Scientist: The target is a virion structural protein, or possibly one domain of it, from an unclassified Caudoviricetes phage. The binder is an antibody Fv.

Target sequence: MTYRVTVRASERIEASALKGRTSYLCAEKDEPLTLLGQIPGTDQFVVSVQDRARPLVFKAREHELKF

Starting design: VH: EVQLQQSGPELVKPGASVKMSCKASGYTFTNDFAHWVKQKPGQGLEWIGFIRIYYGTTKYNEKFKGKATLTSDKSSSTAYMELSSLTSKDSAVYYCARTIPFIPSLLYWGQGTTLTVSS VL: DVLMTQTPLSLPVSLGDQASISCRSSQSLMSSKGNTFLEWYLQKPGQSPKLLIYKASNRLSGVPDRFSGSGSGTDFTLKISRVEAEDLGVYYCFQNDDSTKTFGGGTKLEIK

Structure prediction before any mutation:
Amino acid sequence: MTYRVTVRASERIEASALKGRTSYLCAEKDEPLTLLGQIPGTDQFVVSVQDRARPLVFKAREHELKF
Amino acid sequence: EVQLQQSGPELVKPGASVKMSCKASGYTFTNDFAHWVKQKPGQGLEWIGFIRIYYGTTKYNEKFKGKATLTSDKSSSTAYMELSSLTSKDSAVYYCARTIPFIPSLLYWGQGTTLTVSS
Amino acid sequence: DVLMTQTPLSLPVSLGDQASISCRSSQSLMSSKGNTFLEWYLQKPGQSPKLLIYKASNRLSGVPDRFSGSGSGTDFTLKISRVEAEDLGVYYCFQNDDSTKTFGGGTKLEIK
Repeated sequence: MTYRVTVRASERIEASALKGRTSYLCAEKDEPLTLLGQIPGTDQFVVSVQDRARPLVFKAREHELKF
Repeated sequence: EVQLQQSGPELVKPGASVKMSCKASGYTFTNDFAHWVKQKPGQGLEWIGFIRIYYGTTKYNEKFKGKATLTSDKSSSTAYMELSSLTSKDSAVYYCARTIPFIPSLLYWGQGTTLTVSS
Repeated sequence: DVLMTQTPLSLPVSLGDQASISCRSSQSLMSSKGNTFLEWYLQKPGQSPKLLIYKASNRLSGVPDRFSGSGSGTDFTLKISRVEAEDLGVYYCFQNDDSTKTFGGGTKLEIK
């Protein structure tokens, strides 16, 4: 069930790039994020940094979020 | 070549406000942060807060809530800090520093803006 | 807020000496993925601070290998194996883990 829900990062959230050798900062701890949905059958959620024009969208594990 | 240019020194009277700037050139990221740092003469560094340049979202050190206001202009890659209700305790050098997403640390630093509050 | 306690406040050395600077945080800086968001900065007289070490032990490109960062959890160390004149200044640790970032009080590395 999807809603326009604000969650918060429970810690700094990084994504892996280039086969995990480089990390990319997606969110600072406690930063508010828009919950876009859950990937079916997983503990992964799609979230975004709210914005006017070009949102930053990334995946986060359940434990990286505070609902 | 990345450069951060901060606005020039300010001499102001108590009770006034001042708005200083930090403009980046030589790079553009949609996911970068500008941080602001205070250093009183002969003293250490104190973190004020950050702003996401592109998104405008902020976080403040609680000590500076009500004192500092952070804003940005994404089209010019410029971060701003306004300090209000100035007292002599606000006299300091104020640095801006920028992160990049792959090194989310205070990688690029401006030259500092000296604020002197005197009557 | 995370308190960062830095020792010593002043560290007099002779050129060529090994130097060791300690930083302790009031809470663990370890993320769930094992990252430790602890950074070291050097501020030379009359200059802006400069990043040396990030994630506790990663040297920024261009930083000499005589600088090494170590530690995890709450106890961190910056070592300089052979101090050179260009290394003099004030060293700050910085926790970039919590939502409110904090610097240590600084350690002045100076000539005896």

What is the site like?

Colleague: It is mostly strands and loops, with Y24, L25 and V49 offering nonpolar surface among charged residues such as R12, E14, E28, K29 and E31. Numbering is sequential along each chain, with H: for heavy, L: for light and no prefix for the target. All structures and binding outcomes here are computed predictions, not measurements.

Scientist: Take L:S99T+L:K101H as the first trial. Good idea or bad idea for binding?

Colleague: Bad idea; predicted binding drops. In CDR-L3, L:S99 hydrogen-bonds to D30 and L:K101 forms a salt bridge with E28. A mostly neutral histidine may not replace that charge pairing, but the variant has no reliable pose to check. We keep the start as the working design.

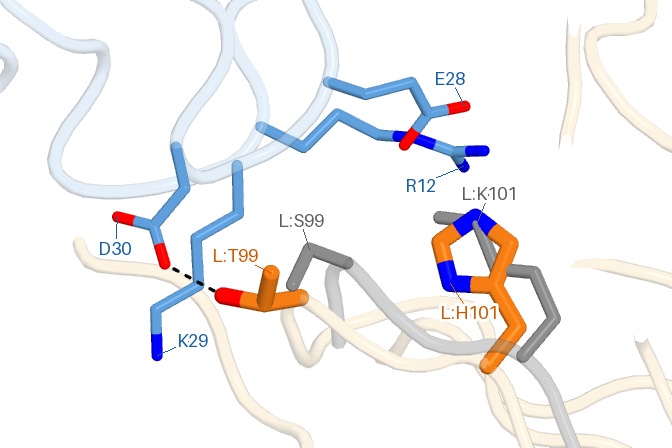
L:S99T+L:K101H near R12, E28, K29 and D30, with old side chains gray, new ones orange and target residues blue. Only one of the repeated predictions is pictured each time, with dashes for its possible hydrogen bonds; a bond that most other predictions lack is treated as absent in the text.

Scientist: Is binding lower or higher after H:F33R+H:F102V?

Colleague: Lower, by prediction. H:F33 in CDR-H1 rests against L25 and E28, and H:F102 in CDR-H3 against Y24. A long, charged arginine may sit poorly by L25, or valine may fall short of Y24. With no dependable pose, the cause stays open.

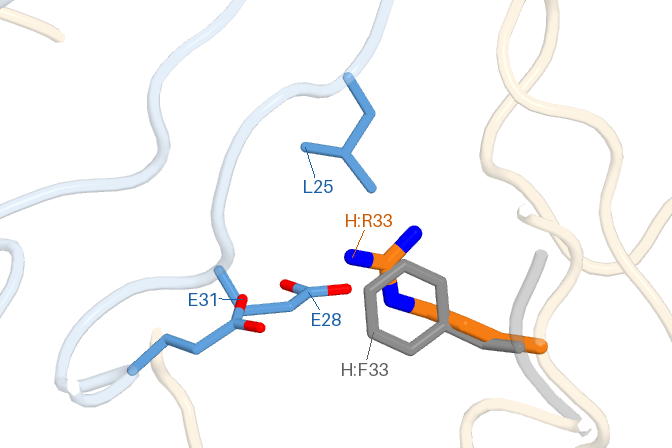
H:F33R with L25, E28 and E31.

Scientist: Does binding survive H:P104Y intact?

Colleague: No, it is predicted to weaken. This CDR-H3 proline nestles against R12 and L25, and its backbone hydrogen-bonds to R12. The variant can't be placed with confidence, but I suspect tyrosine is too bulky and loosens a loop that proline holds in shape.

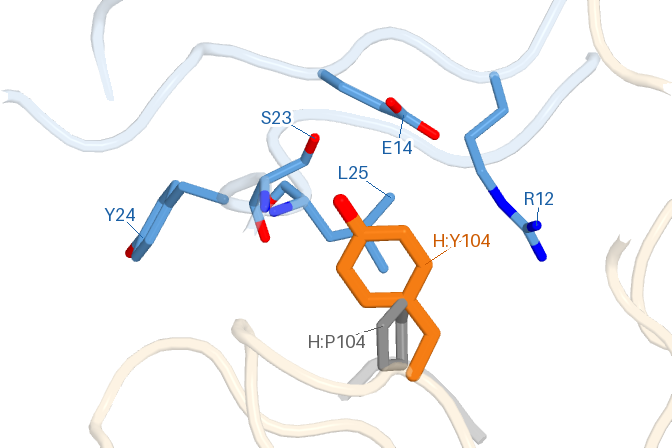
H:P104Y with R12, E14, S23, Y24 and L25.

Scientist: Does H:P101Q help or hurt?

Colleague: Neither, in the model. Glutamine keeps this CDR-H3 position against Y24. Its backbone hydrogen bond with L25 goes, while H:F102 gains one with S23. H:P104 also loses its packing against R12, and L:N35 its bond to E14. The changes seem to balance, and the working design stays.

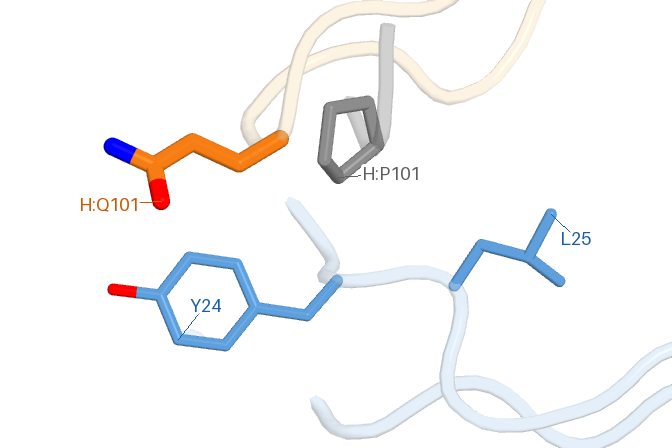
H:P101Q with Y24 and L25.

Scientist: Is L:N96Q bad news for binding?

Colleague: No, the predicted news is neutral. The CDR-L3 asparagine bonds to R12 through its backbone, whereas the longer glutamine lies against R12 and bonds through its side chain. That looks like an even trade, and it isn't carried forward.

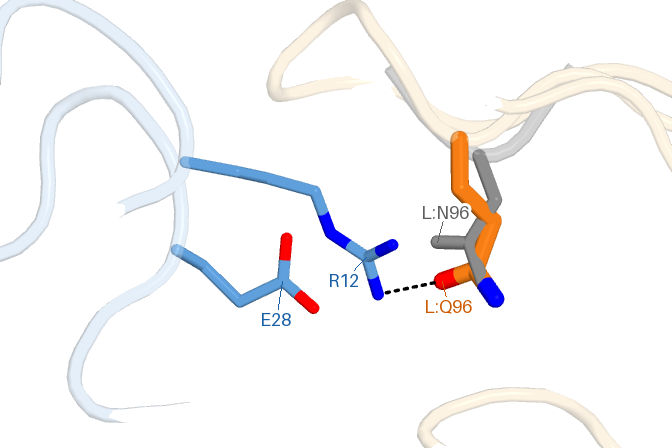
L:N96Q with R12 and E28.

Scientist: Would you expect H:F102Y+L:S31D+L:K33D to help the binder engage the target?

Colleague: No, it should hinder engagement severely. In CDR-L1, L:K33 pairs with E64 and bonds to the E14 backbone, while L:S31 grazes E11. Aspartates there would face acidic neighbors, so repulsion is plausible. H:F102 also gains a hydroxyl beside Y24, and no trustworthy pose emerges to separate these effects.

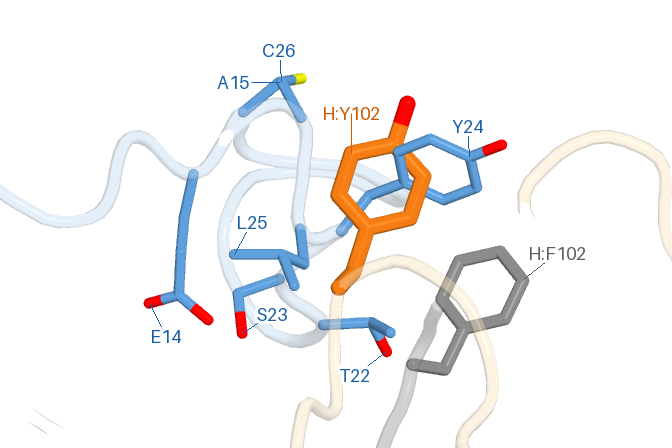
H:F102Y laid onto the earlier design's pose, with E14, A15 and T22 through C26.

Scientist: Is L:F37A+L:N96D a good idea or a bad one?

Colleague: A bad one; computed binding falls. The ring of L:F37 in CDR-L1 covers R12 and E14, and alanine would probably leave a gap. Aspartate at L:96 might seem suited to R12, but the pair yields no firm pose, so I can't judge it alone.

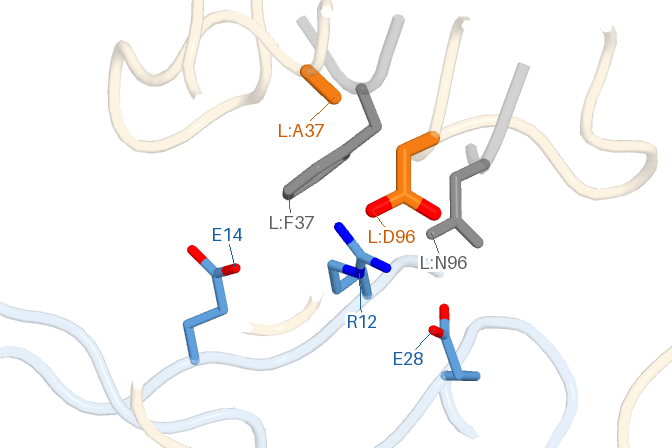
L:F37A+L:N96D with R12, E14 and E28.

Scientist: After H:R52N+H:P104H+L:N96E, is binding lower or higher?

Colleague: Much lower, the model says, and the pose is uncertain. H:R52 in CDR-H2 forms a salt bridge with E31, bonds to the C26 backbone and touches V49. Asparagine lacks its charge and reach. The other swaps alter residues that bond to R12, so the damage may be shared.

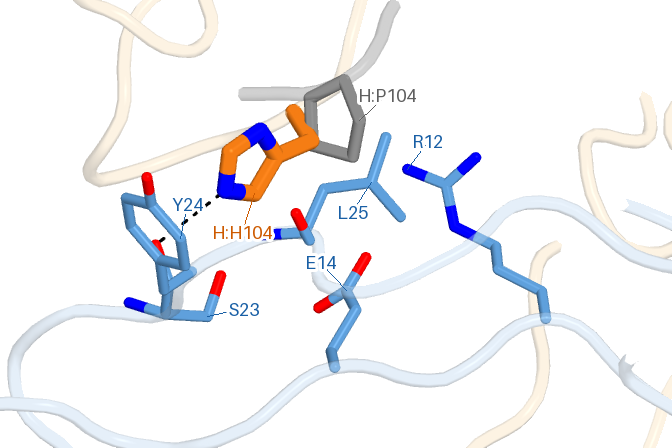
H:P104H with R12, E14, S23, Y24 and L25.

Scientist: Does binding come through L:S31P+L:F37G intact?

Colleague: No, predicted binding weakens, with no settled pose. Glycine again removes the ring over R12 and E14, and proline may bend CDR-L1 near E11. Both trials that remove L:F37 fare worse, which suggests it matters, though neither isolates it.

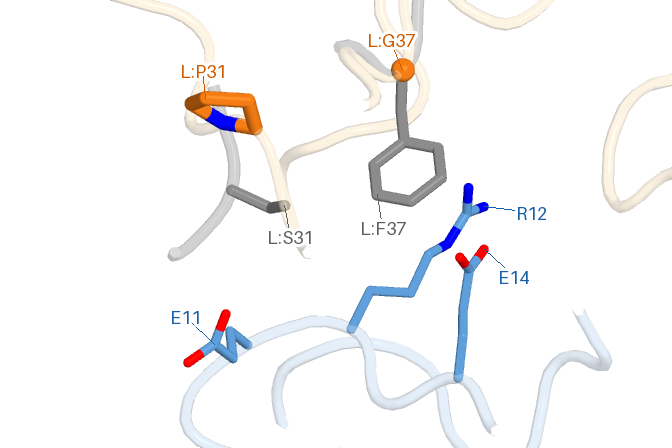
L:S31P+L:F37G with E11, R12 and E14.

Scientist: Does H:N31I+L:K55N+L:N96Y help or hurt?

Colleague: It hurts the prediction badly. H:N31 in CDR-H1 touches Y24 and L56 and bonds to the L25 backbone, a bond isoleucine's side chain cannot make. L:K55 in CDR-L2 pairs with E14 and bonds to S23, and asparagine drops its charge. Tyrosine at L:96 may crowd R12. Lacking a credible pose, these remain inferences.

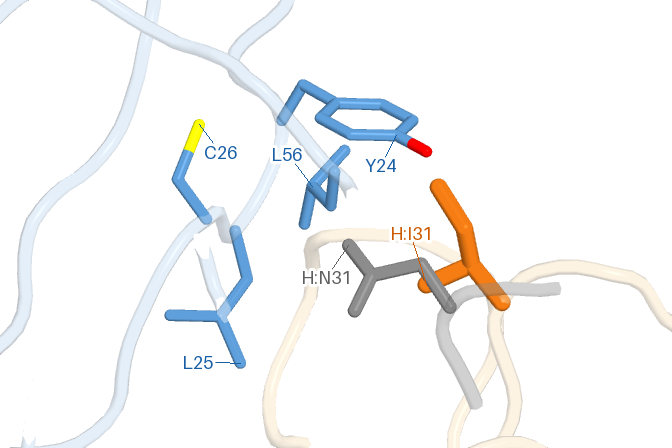
H:N31I laid onto the earlier design's pose, with Y24, L25, C26 and L56.

Scientist: Is H:P101M+L:S31N+L:D97Y bad news?

Colleague: No, good news: predicted binding rises, and this becomes the working design. H:M101 stays against Y24, while L:N31 and, in CDR-L3, L:Y97 only brush the target. H:P104 shifts its packing from R12 to S23, and framework residue L:Y54 bonds to the R21 backbone. H:F102 leaves Y24, and L:N35 lets go of E14. The backbone pairing moves from L25 to S23, but it also does so with the neutral H:P101Q, so that alone hardly explains the gain. No single swap can take the credit.

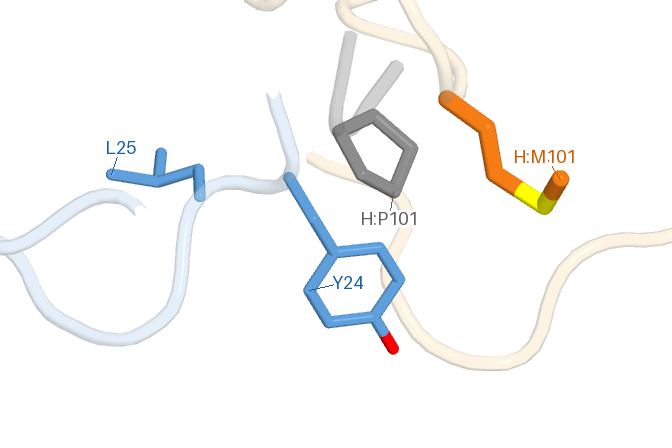
H:P101M with Y24 and L25.

Scientist: Would you expect H:F50G+H:P104F+L:Y97P to help engagement?

Colleague: No, it should hinder it greatly, and no convincing pose remains. Glycine removes the CDR-H2 ring that lies against E28, and proline may distort CDR-L3 near R12. H:104, next to S23 and L25, again receives a large ring, which fits the idea that space there is tight.

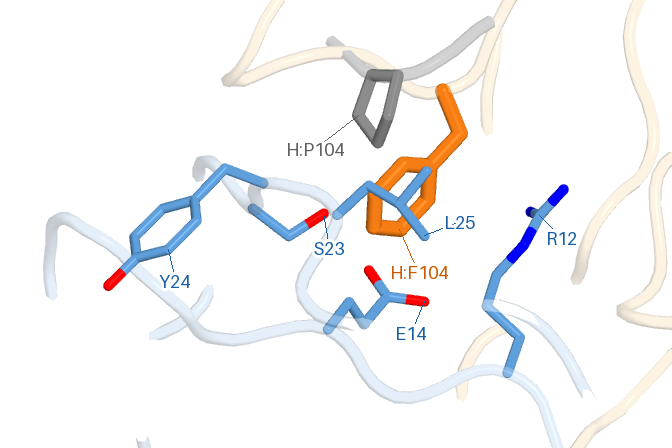
H:P104F with R12, E14, S23, Y24 and L25.

Scientist: H:R52I+L:D98Q: good idea or bad?

Colleague: Bad; modelled binding drops sharply. H:R52 pairs with E31, and L:D98 in CDR-L3 with K29. Neutral replacements can form neither salt bridge, and isoleucine cannot keep the bond to C26. That is the likely cause, although the variant's pose is unresolved.

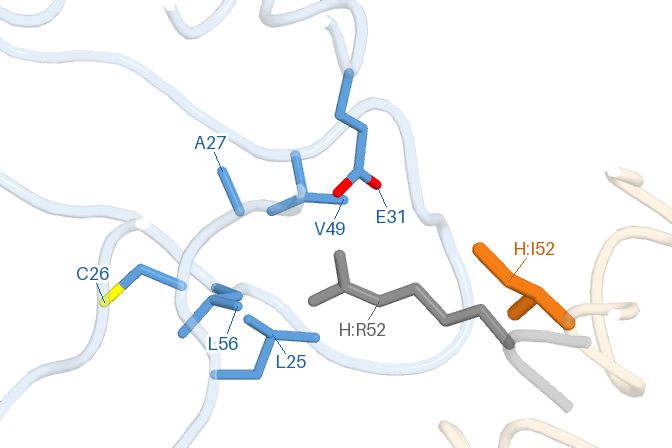
H:R52I with L25, C26, A27, E31, V49 and L56.

Scientist: Is binding lower or higher with H:Y55W+L:Y54S+L:D98L?

Colleague: It is predicted to be lower. In CDR-H2, tryptophan spreads over V49, Q50 and L56 but gives up the tyrosine's bonds to the R54 and L56 backbones. L:S54 loses hold of R21, and L:L98 touches K29 without a salt bridge. H:R52 and H:F102 lose their bonds to C26 and S23. New contacts with A17, E11 and R12 apparently don't compensate, so we keep the working design.

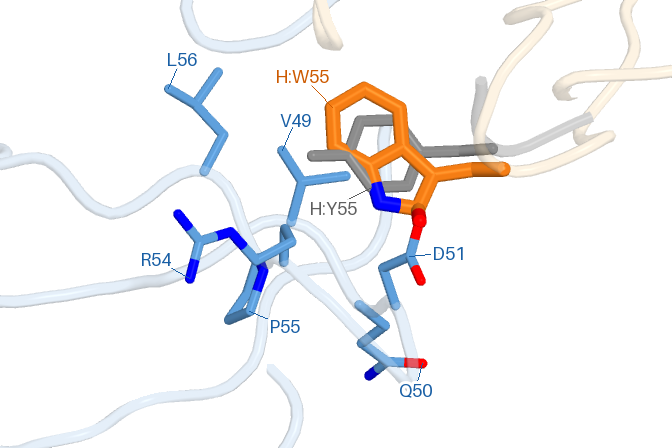
H:Y55W with V49, Q50, D51, R54, P55 and L56.

Scientist: Does binding survive H:T57Y+L:K33R?

Colleague: Yes, and it is predicted to improve, making this the working design. The CDR-H2 threonine scarcely reaches E31, whereas tyrosine lies against E31 and P32. L:R33 keeps the lysine's links to E64 and E14, and its broader charged tip also bonds to the K59 backbone. H:R52 gains a bond to L25 and L:N31 engages E11 and R12, although some packing at S23 and R21 goes. Either swap could be responsible, or both.

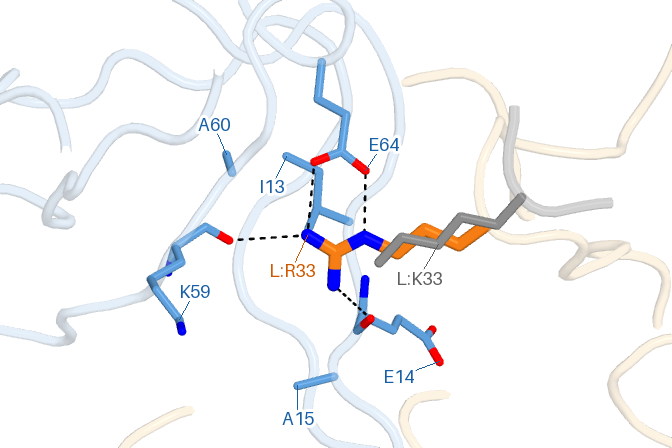
L:K33R with I13, E14, A15, K59, A60 and E64.

Scientist: Does H:F33V help or hurt?

Colleague: It helps greatly in the prediction, and we carry it forward. The phenylalanine presses against L25 and E28, yet valine only skims L25. H:R52 now packs against L25 in place of bonding to its backbone, and L:R33 settles against E64. Those changes don't fully explain so large a gain. Perhaps a smaller residue lets its neighbors seat better, which would also fit the poorer trial containing the long arginine here.

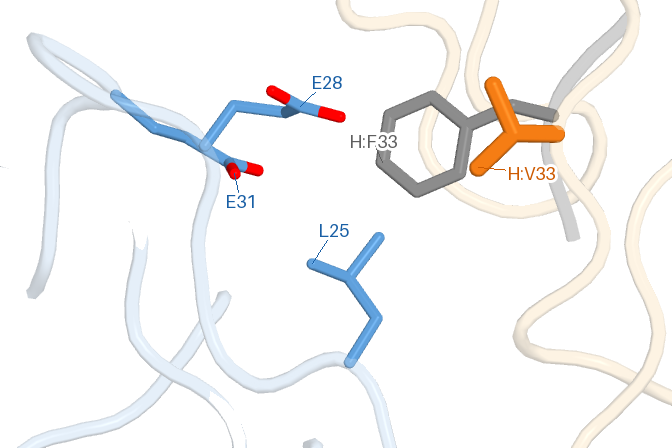
H:F33V with L25, E28 and E31.

Scientist: Which design is best overall?

Colleague: That one, which carries H:F33V+H:T57Y+H:P101M+L:S31N+L:K33R+L:D97Y. It is predicted to bind far better than the start, with a confidently modelled interface.

Final design: VH: EVQLQQSGPELVKPGASVKMSCKASGYTFTNDVAHWVKQKPGQGLEWIGFIRIYYGYTKYNEKFKGKATLTSDKSSSTAYMELSSLTSKDSAVYYCARTIMFIPSLLYWGQGTTLTVSS VL: DVLMTQTPLSLPVSLGDQASISCRSSQSLMNSRGNTFLEWYLQKPGQSPKLLIYKASNRLSGVPDRFSGSGSGTDFTLKISRVEAEDLGVYYCFQNYDSTKTFGGGTKLEIK

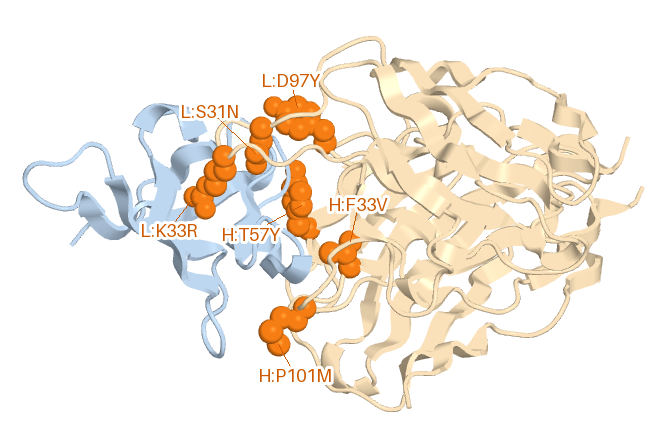
The whole final complex, with the target pale blue, the binder pale orange and side chains that differ from the start as orange spheres.

Scientist: So what does this target want from a binder?

Colleague: The predictions favor matched charges: arginine at H:52 for E31, arginine at L:33 for E64, lysines at L:55 and L:101 for E14 and E28, and aspartate at L:98 for K29. They favor hydrogen bonds to the target's backbone, from H:N31, H:R52, H:Y55 and H:F102, and aromatic rings at H:50, H:57 and L:37. H:101 accepts several side chains against Y24, and L:96 either amide beside R12.

The clearest single-swap lessons concern size, with a small valine favored at H:33 and proline over tyrosine at H:104. The rest comes largely from combined swaps and is less certain. On these predictions, avoid large rings at H:104, acids at L:31 and L:33, stripping the ring from L:37, and trading salt bridges or hydrogen bonds for nonpolar contact alone.